Client: The target is a YopX protein domain-containing protein from Bacteroidales: MARVIKFRGRSIADDSWVYGDLVQTAENKTAIWPIDSKSQIGIVEVYPESVGQYTNLLDRNKREIFEGDIVRQTWETTIVDNYDDTWDASGTQTGPVVIRTQGVCISPCLTENHTNGDKTITKNKRISGYRCEVIGNKHDNPNFFENICND

The starting minibinder is: QNVYASPEYKREVRARIKNILERNGYDAEVNVEVDDDGEATITLYISRKGSDEPFEYIIQMDASRLPVVDDPVRYIIEQLAQ

Folding the sequences together gives this model.
Amino acid sequence: MARVIKFRGRSIADDSWVYGDLVQTAENKTAIWPIDSKSQIGIVEVYPESVGQYTNLLDRNKREIFEGDIVRQTWETTIVDNYDDTWDASGTQTGPVVIRTQGVCISPCLTENHTNGDKTITKNKRISGYRCEVIGNKHDNPNFFENICND
Amino acid sequence: QNVYASPEYKREVRARIKNILERNGYDAEVNVEVDDDGEATITLYISRKGSDEPFEYIIQMDASRLPVVDDPVRYIIEQLAQ
Repeated sequence: MARVIKFRGRSIADDSWVYGDLVQTAENKTAIWPIDSKSQIGIVEVYPESVGQYTNLLDRNKREIFEGDIVRQTWETTIVDNYDDTWDASGTQTGPVVIRTQGVCISPCLTENHTNGDKTITKNKRISGYRCEVIGNKHDNPNFFENICND
Repeated sequence: QNVYASPEYKREVRARIKNILERNGYDAEVNVEVDDDGEATITLYISRKGSDEPFEYIIQMDASRLPVVDDPVRYIIEQLAQ
């Protein structure tokens, strides 16, 4: 399966997102060479902590999902007790996107069960792009998970 | 299958980058790796002629963009000149 390799970073000059190739130095200077820019723009220095790699997944709105995005993913299951009766359960999984060796995950992940009201925090929940919506990112929302966990 | 991962193509890229840097007055060691996902990692160790301490630069890009690697290398030369 062919993958697209690209990175994003937040420009130190105007705070916009830039997409392309990643250039790094030993002194922690980080830049993105834009792949969608006109050739006149050139390379853009970015905040190092804002850098994230494209996951090769699109969310339900066809938005590209990058490492460092904060996503909300829906889940649904059907529990069958007997032939005639089924119980549905559903909820959400919310948190920052990370790329792991085993796949693209949400970690840490707030899992909410909307059927019984339970909330749990887990690690490394796998992501399914079309059930997923980008709702923020770690650069713009640095305290997102802290605010949820502390209430 | 992946022409950009072949030893022959990687040698060509290393030589091209090294030549650009040397023509601009730098000594360089260049390494090019392409992984199974098609990610190219180019590691450059660049020093001025006669200097013992090289600067390290890393470029990460889609391997299919290796034909245009000269662009980020040009940025690196501009940074070294400052």

Consultant: All structures and binding effects here are computed predictions, not laboratory measurements.

Client: The first step changes the binder by Glu39→Ile + Ile58→Ser + Arg74→Val. Glu39 touches target Ile5, Ile58 pairs backbones with target Gln24, and Arg74 has no steady partner.

Consultant: Predicted affinity decreases, and no reliable binding pose emerges. The three substitutions' effects cannot be separated.

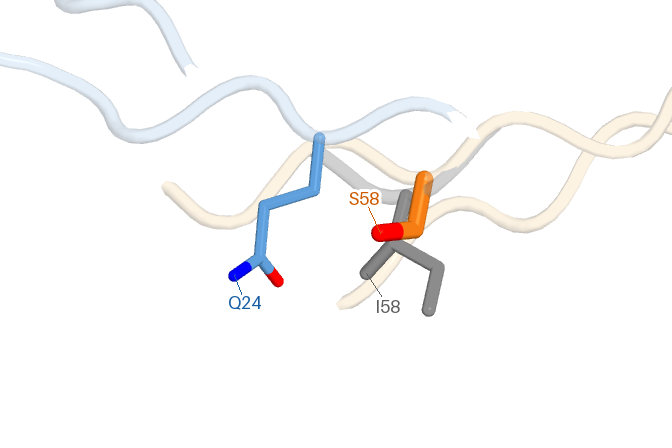
Ile58→Ser near target Gln24, with the old side chain gray, the new one orange and target residues blue. In every panel, a dashed line is a polar contact in that particular model; only those that persist from model to model count as bonds in the text.

Client: What about Tyr57→Asn? This tyrosine, on the binder's third strand, rests against target Thr25.

Consultant: Predicted affinity decreases sharply, leaving the pose uncertain. In this design, the ring may provide packing that a small amide cannot replace.

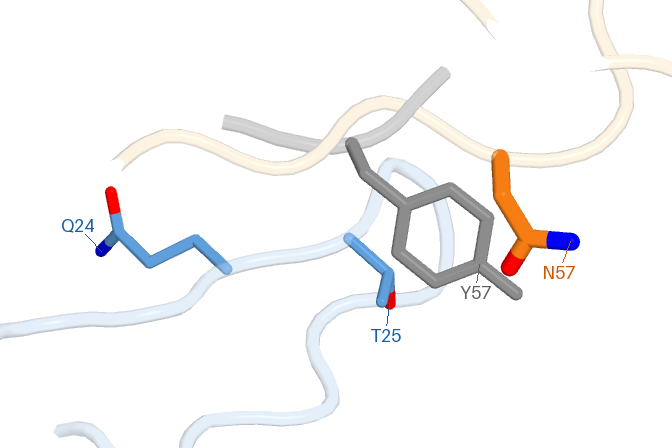
Tyr57→Asn overlaid on the earlier pose, with target Gln24 and Thr25.

Client: And Gln60→Asn? Gln60 touches target Phe7 and Leu22, pairing backbones with the latter.

Consultant: There is a large decrease in predicted affinity, with no dependable pose. Asparagine is one methylene shorter, so reach may matter.

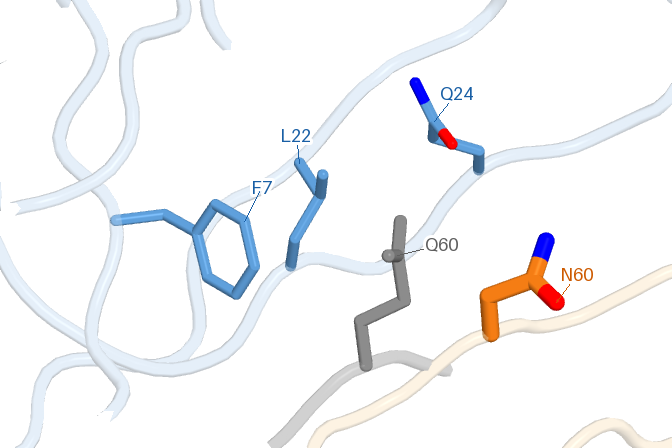
Gln60→Asn overlaid on the earlier pose, with target Phe7, Leu22 and Gln24.

Client: How does Ile58→Leu fare, where the backbone bonds to target Gln24?

Consultant: Modelled affinity decreases greatly, and the placement is unresolved. Isoleucine branches at its beta carbon, which favors strands, so it may hold the pairing geometry better than its isomer.

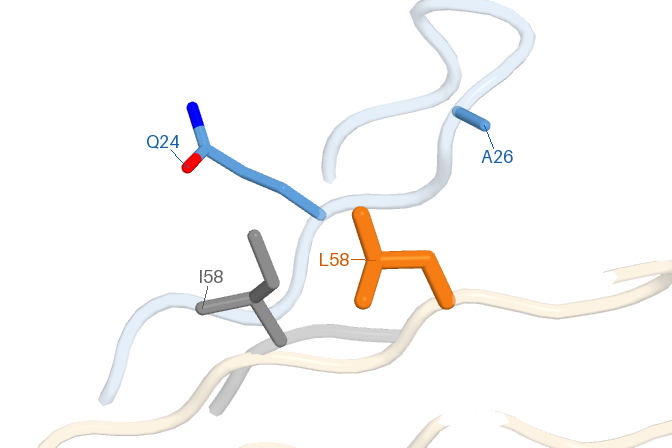
Ile58→Leu overlaid on the earlier pose, with target Gln24 and Ala26.

Client: Next is Arg65→Ser. This loop arginine forms a salt bridge with target Asp21 and touches target Ile35.

Consultant: Predicted affinity decreases steeply, without a convincing pose. Serine probably lacks both the charge and the length needed here.

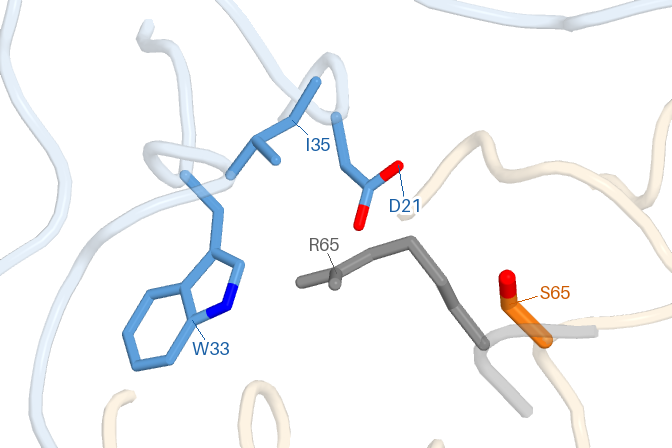
Arg65→Ser near target Asp21, Trp33 and Ile35.

Client: Consider Glu56→Asp + Ile59→Ala + Gln79→Pro. Glu56 pairs backbones with target Ala26, Ile59 meets target Val23, and Gln79 grazes target Lys29.

Consultant: A large decrease in affinity is predicted, and no pose is trustworthy. Lost packing or proline's disruption of the second helix could contribute.

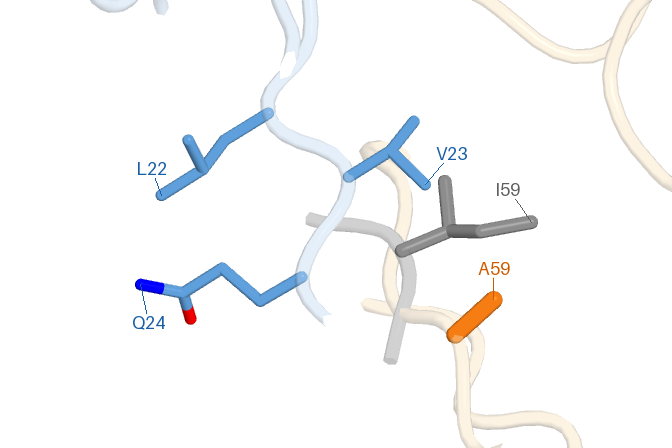
Ile59→Ala overlaid on the earlier pose, with target Leu22, Val23 and Gln24.

Client: What does Met61→Thr do? The methionine lies against target Asp21.

Consultant: Expected affinity decreases substantially, with no settled pose. Threonine may be too short to fill methionine's space.

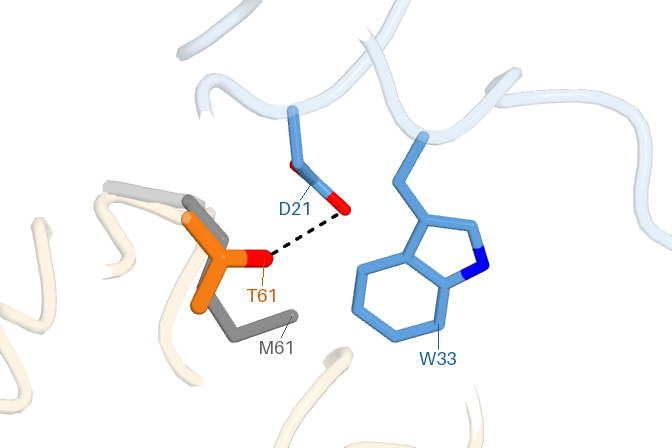
Met61→Thr near target Asp21 and Trp33.

Client: And Ile59→Ala alone, at the contact with target Val23?

Consultant: By itself it brings a large decrease in predicted affinity and an uncertain pose. Trimming to a methyl group likely leaves a hydrophobic gap.

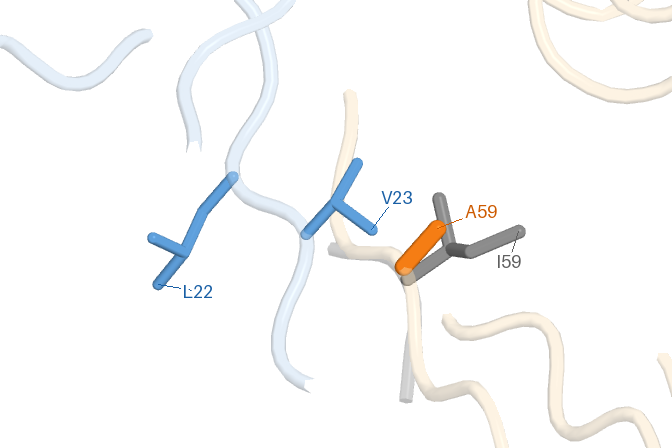
Ile59→Ala near target Leu22 and Val23.

Client: What about Arg65→Pro, replacing the partner of target Asp21 and Ile35?

Consultant: Predicted affinity decreases heavily, and no clear pose forms. Like serine, proline cannot make the salt bridge, which suggests a shared cause.

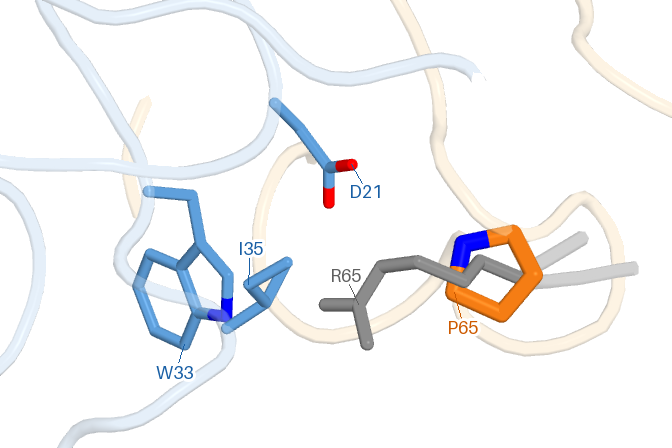
Arg65→Pro overlaid on the earlier pose, with target Asp21, Trp33 and Ile35.

Client: Next is Ser64→Arg, at a loop position without consistent target contact.

Consultant: Predicted affinity increases, making this the current lead. Arg64 hydrogen-bonds to the backbone of target Arg3, plausibly because it spans a distance serine cannot.

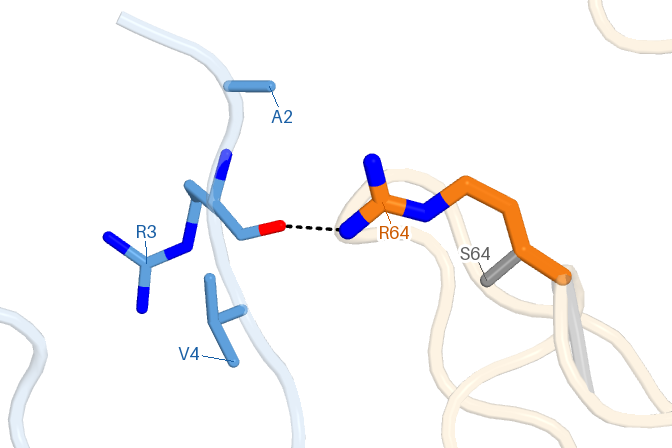
Ser64→Arg near target Ala2, Arg3 and Val4.

Client: On that lead comes Ile59→Thr + Asp62→Gly + Arg64→Leu. Ile59 touches target Val23, Asp62 contacts target Ile5 and bonds to its backbone, and Arg64 bonds to target Arg3.

Consultant: Computed affinity decreases greatly, with no reliable pose. Weaker packing, lost hydrogen bonds and glycine's flexibility are all possible causes.

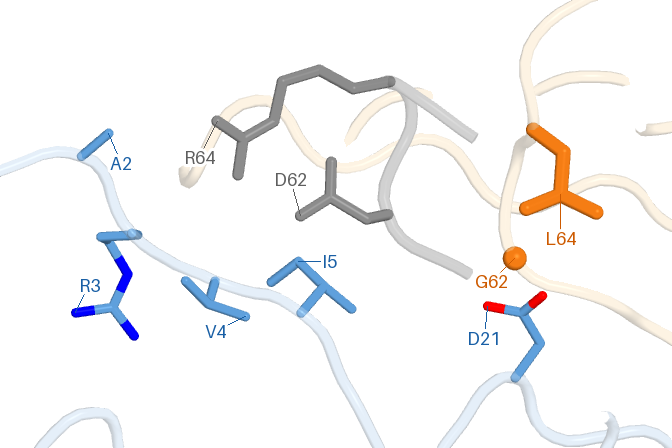
Asp62→Gly + Arg64→Leu overlaid on the earlier pose, with target Arg3, Ile5 and Asp21.

Client: And Tyr57→Lys + Asp62→Glu + Asp71→Asn? The originals contact target Thr25, Ile5 and Trp33, respectively.

Consultant: The prediction is a steep decrease in affinity and an unresolved pose. Two substitutions look conservative, but none can be singled out or cleared.

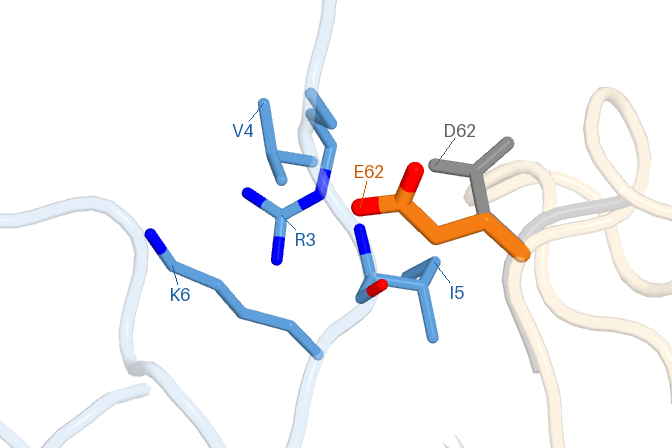
Asp62→Glu overlaid on the earlier pose, with target Arg3, Val4, Ile5 and Lys6.

Client: How about Met61→Tyr, where methionine touches target Asp21?

Consultant: Predicted affinity decreases sharply, and the placement is doubtful. With threonine also disfavored, the site seems to suit a long, flexible, unbranched side chain.

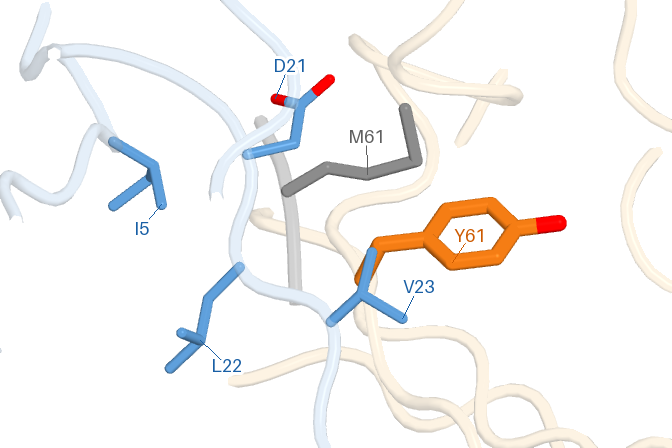
Met61→Tyr overlaid on the earlier pose, with target Ile5, Asp21, Leu22 and Val23.

Client: What happens with Ile58→Glu, at the backbone pairing with target Gln24?

Consultant: Modelled affinity decreases. The backbone bond survives, so the contacts don't explain it, though glutamate, like leucine and serine, lacks beta branching.

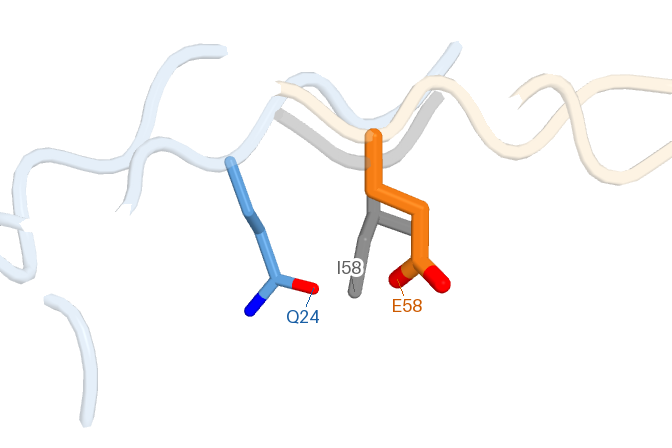
Ile58→Glu near target Gln24.

Client: Then Val3→Ile + Tyr57→Asn + Gln60→Thr? Val3 has no regular target contact, Tyr57 touches target Thr25, and Gln60 meets target Phe7 and Leu22.

Consultant: Expected affinity decreases greatly, without a credible pose. Positions 57 and 60 have each been sensitive alone, so either may contribute.

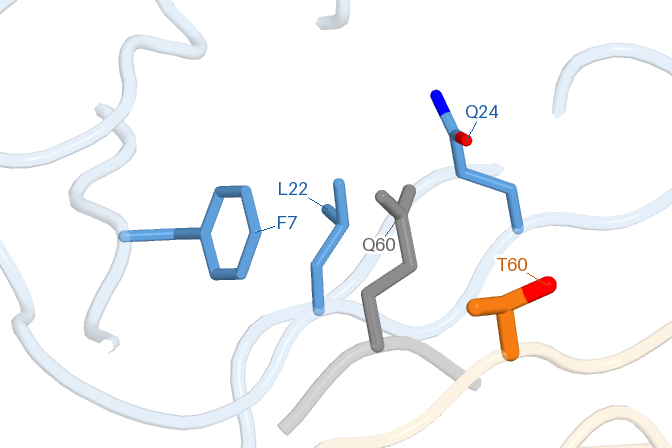
Gln60→Thr overlaid on the earlier pose, with target Phe7, Leu22 and Gln24.

Client: Next is Glu39→Leu, on the second strand. In the current lead, Glu39 touches target Ile5 and hydrogen-bonds to target Gln53.

Consultant: Predicted affinity is essentially unchanged, so Glu39 stays. Leucine touches target Ile5 and Phe7 but forfeits the hydrogen bond. Binder Gln60 and Pro72 also lose packing against target Leu22 and Trp33, respectively, so gains and losses may cancel.

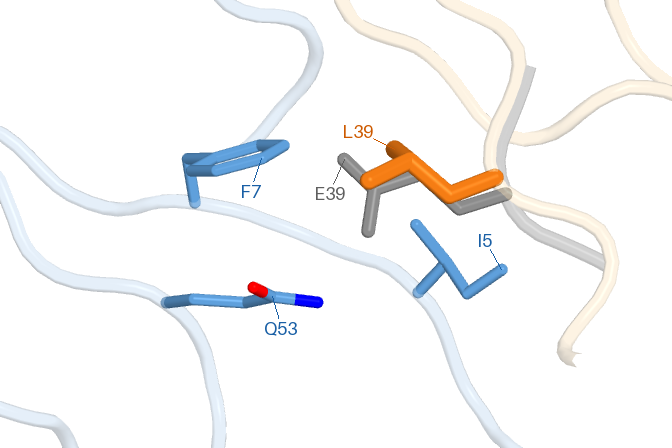
Glu39→Leu near target Ile5, Phe7 and Gln53.

Client: What about Asp71→Pro, in the second helix? The aspartate sits against target Trp33.

Consultant: A large increase in predicted affinity makes this the current lead. Pro71 touches target Trp33, Ser39 and Gln40. Binder Arg65 now also meets target Trp33, while binder Arg74 touches target Gln40 and binder Glu78 hydrogen-bonds to it. Proline's nonpolar ring probably suits tryptophan better than a carboxylate does, and may steady the helix's beginning.

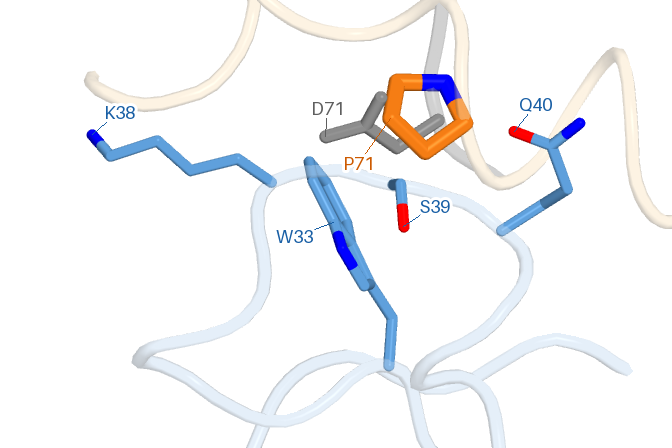
Asp71→Pro near target Trp33, Lys38, Ser39 and Gln40.

Client: And Phe55→Lys + Tyr57→Asn + Pro67→Ala? Phe55 touches target Glu27, Tyr57 touches target Thr25, and Pro67 has no lasting target contact.

Consultant: Predicted affinity increases, and all three join the current lead. Lys55 touches target Ala26, Asn57 contacts target Thr25 and Ala26 and bonds to the latter's backbone, and Ala67 gains no partner. Binder Arg65 adds a bond to target Trp33's backbone, and binder Tyr75 reaches target Thr25. Since Asn57 alone is strongly disfavored in the starting design, its effect apparently depends on the surrounding sequence, and no single substitution earns the credit.

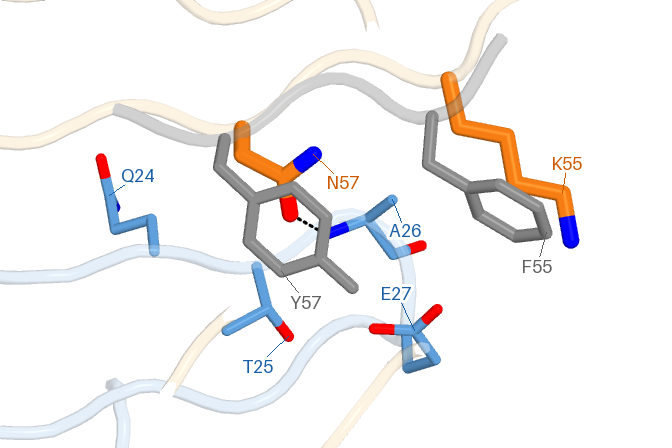
Phe55→Lys + Tyr57→Asn near target Gln24, Thr25, Ala26 and Glu27.

Client: How does Arg65→Pro fare on this lead? Arg65 now touches target Asp21, Trp33 and Ile35, keeps its salt bridge, and bonds to the backbones of target Trp33 and Pro34.

Consultant: Predicted affinity again decreases sharply, with no dependable pose, so Arg65 stays. The gains elsewhere seem unable to replace its network of contacts.

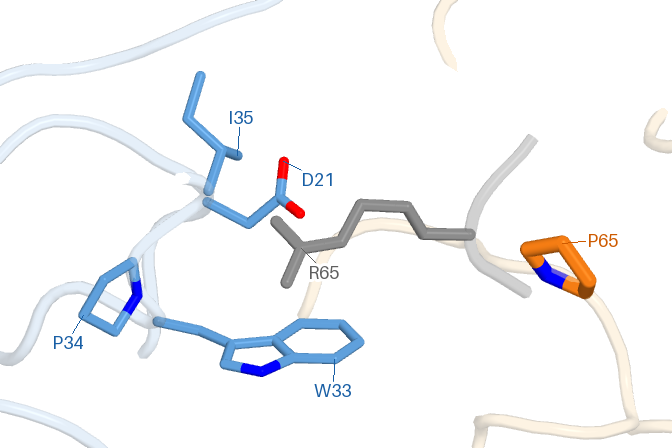
Arg65→Pro overlaid on the earlier pose, with target Asp21, Trp33, Pro34 and Ile35.

Client: Which design is best overall?

Consultant: The one carrying Phe55→Lys + Tyr57→Asn + Ser64→Arg + Pro67→Ala + Asp71→Pro. Its predicted affinity increases greatly over the start, and its interface is confidently modelled: QNVYASPEYKREVRARIKNILERNGYDAEVNVEVDDDGEATITLYISRKGSDEPKENIIQMDARRLAVVDPPVRYIIEQLAQ

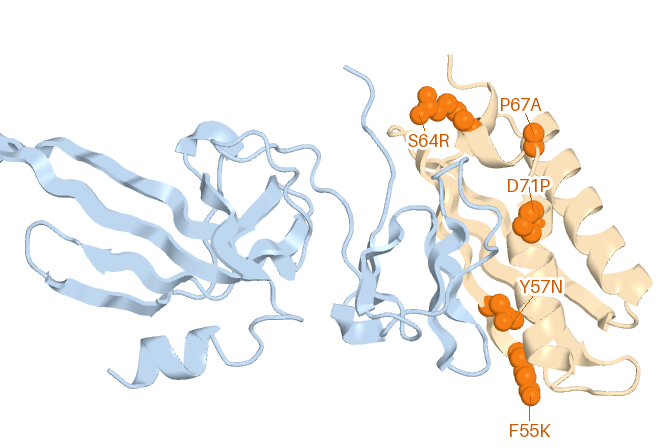
The final complex, with the target pale blue, the binder pale orange and side chains differing from the start as orange spheres.

Client: What does this target want from a binder?

Consultant: The predictions favor a strand whose positions 56, 58 and 60 pair backbones with target Ala26, Gln24 and Leu22. Along it, they prefer beta-branched Ile58, hydrophobic Ile59, Gln60 reaching target Phe7, and flexible Met61 against target Asp21 and Trp33. Position 57 accepts tyrosine or, in a suitable context, asparagine.

They also favor Arg65 bridging to target Asp21, and nonpolar cover for target Trp33 from binder Val68, Pro71 and Pro72. Binder Tyr75 and Ile76 cover target Val23, and binder Asp37 pairs with target Arg3, though no step tests those three. Arg64 is favored too, although its hydrogen bond, like the contacts with target Gln40, is not evident in the final interface.

The predictions argue against replacing Arg65, shortening Ile59 or Gln60, or putting a branched or aromatic residue at 61. On this strand, even a swap as mild as Ile58→Leu is best avoided.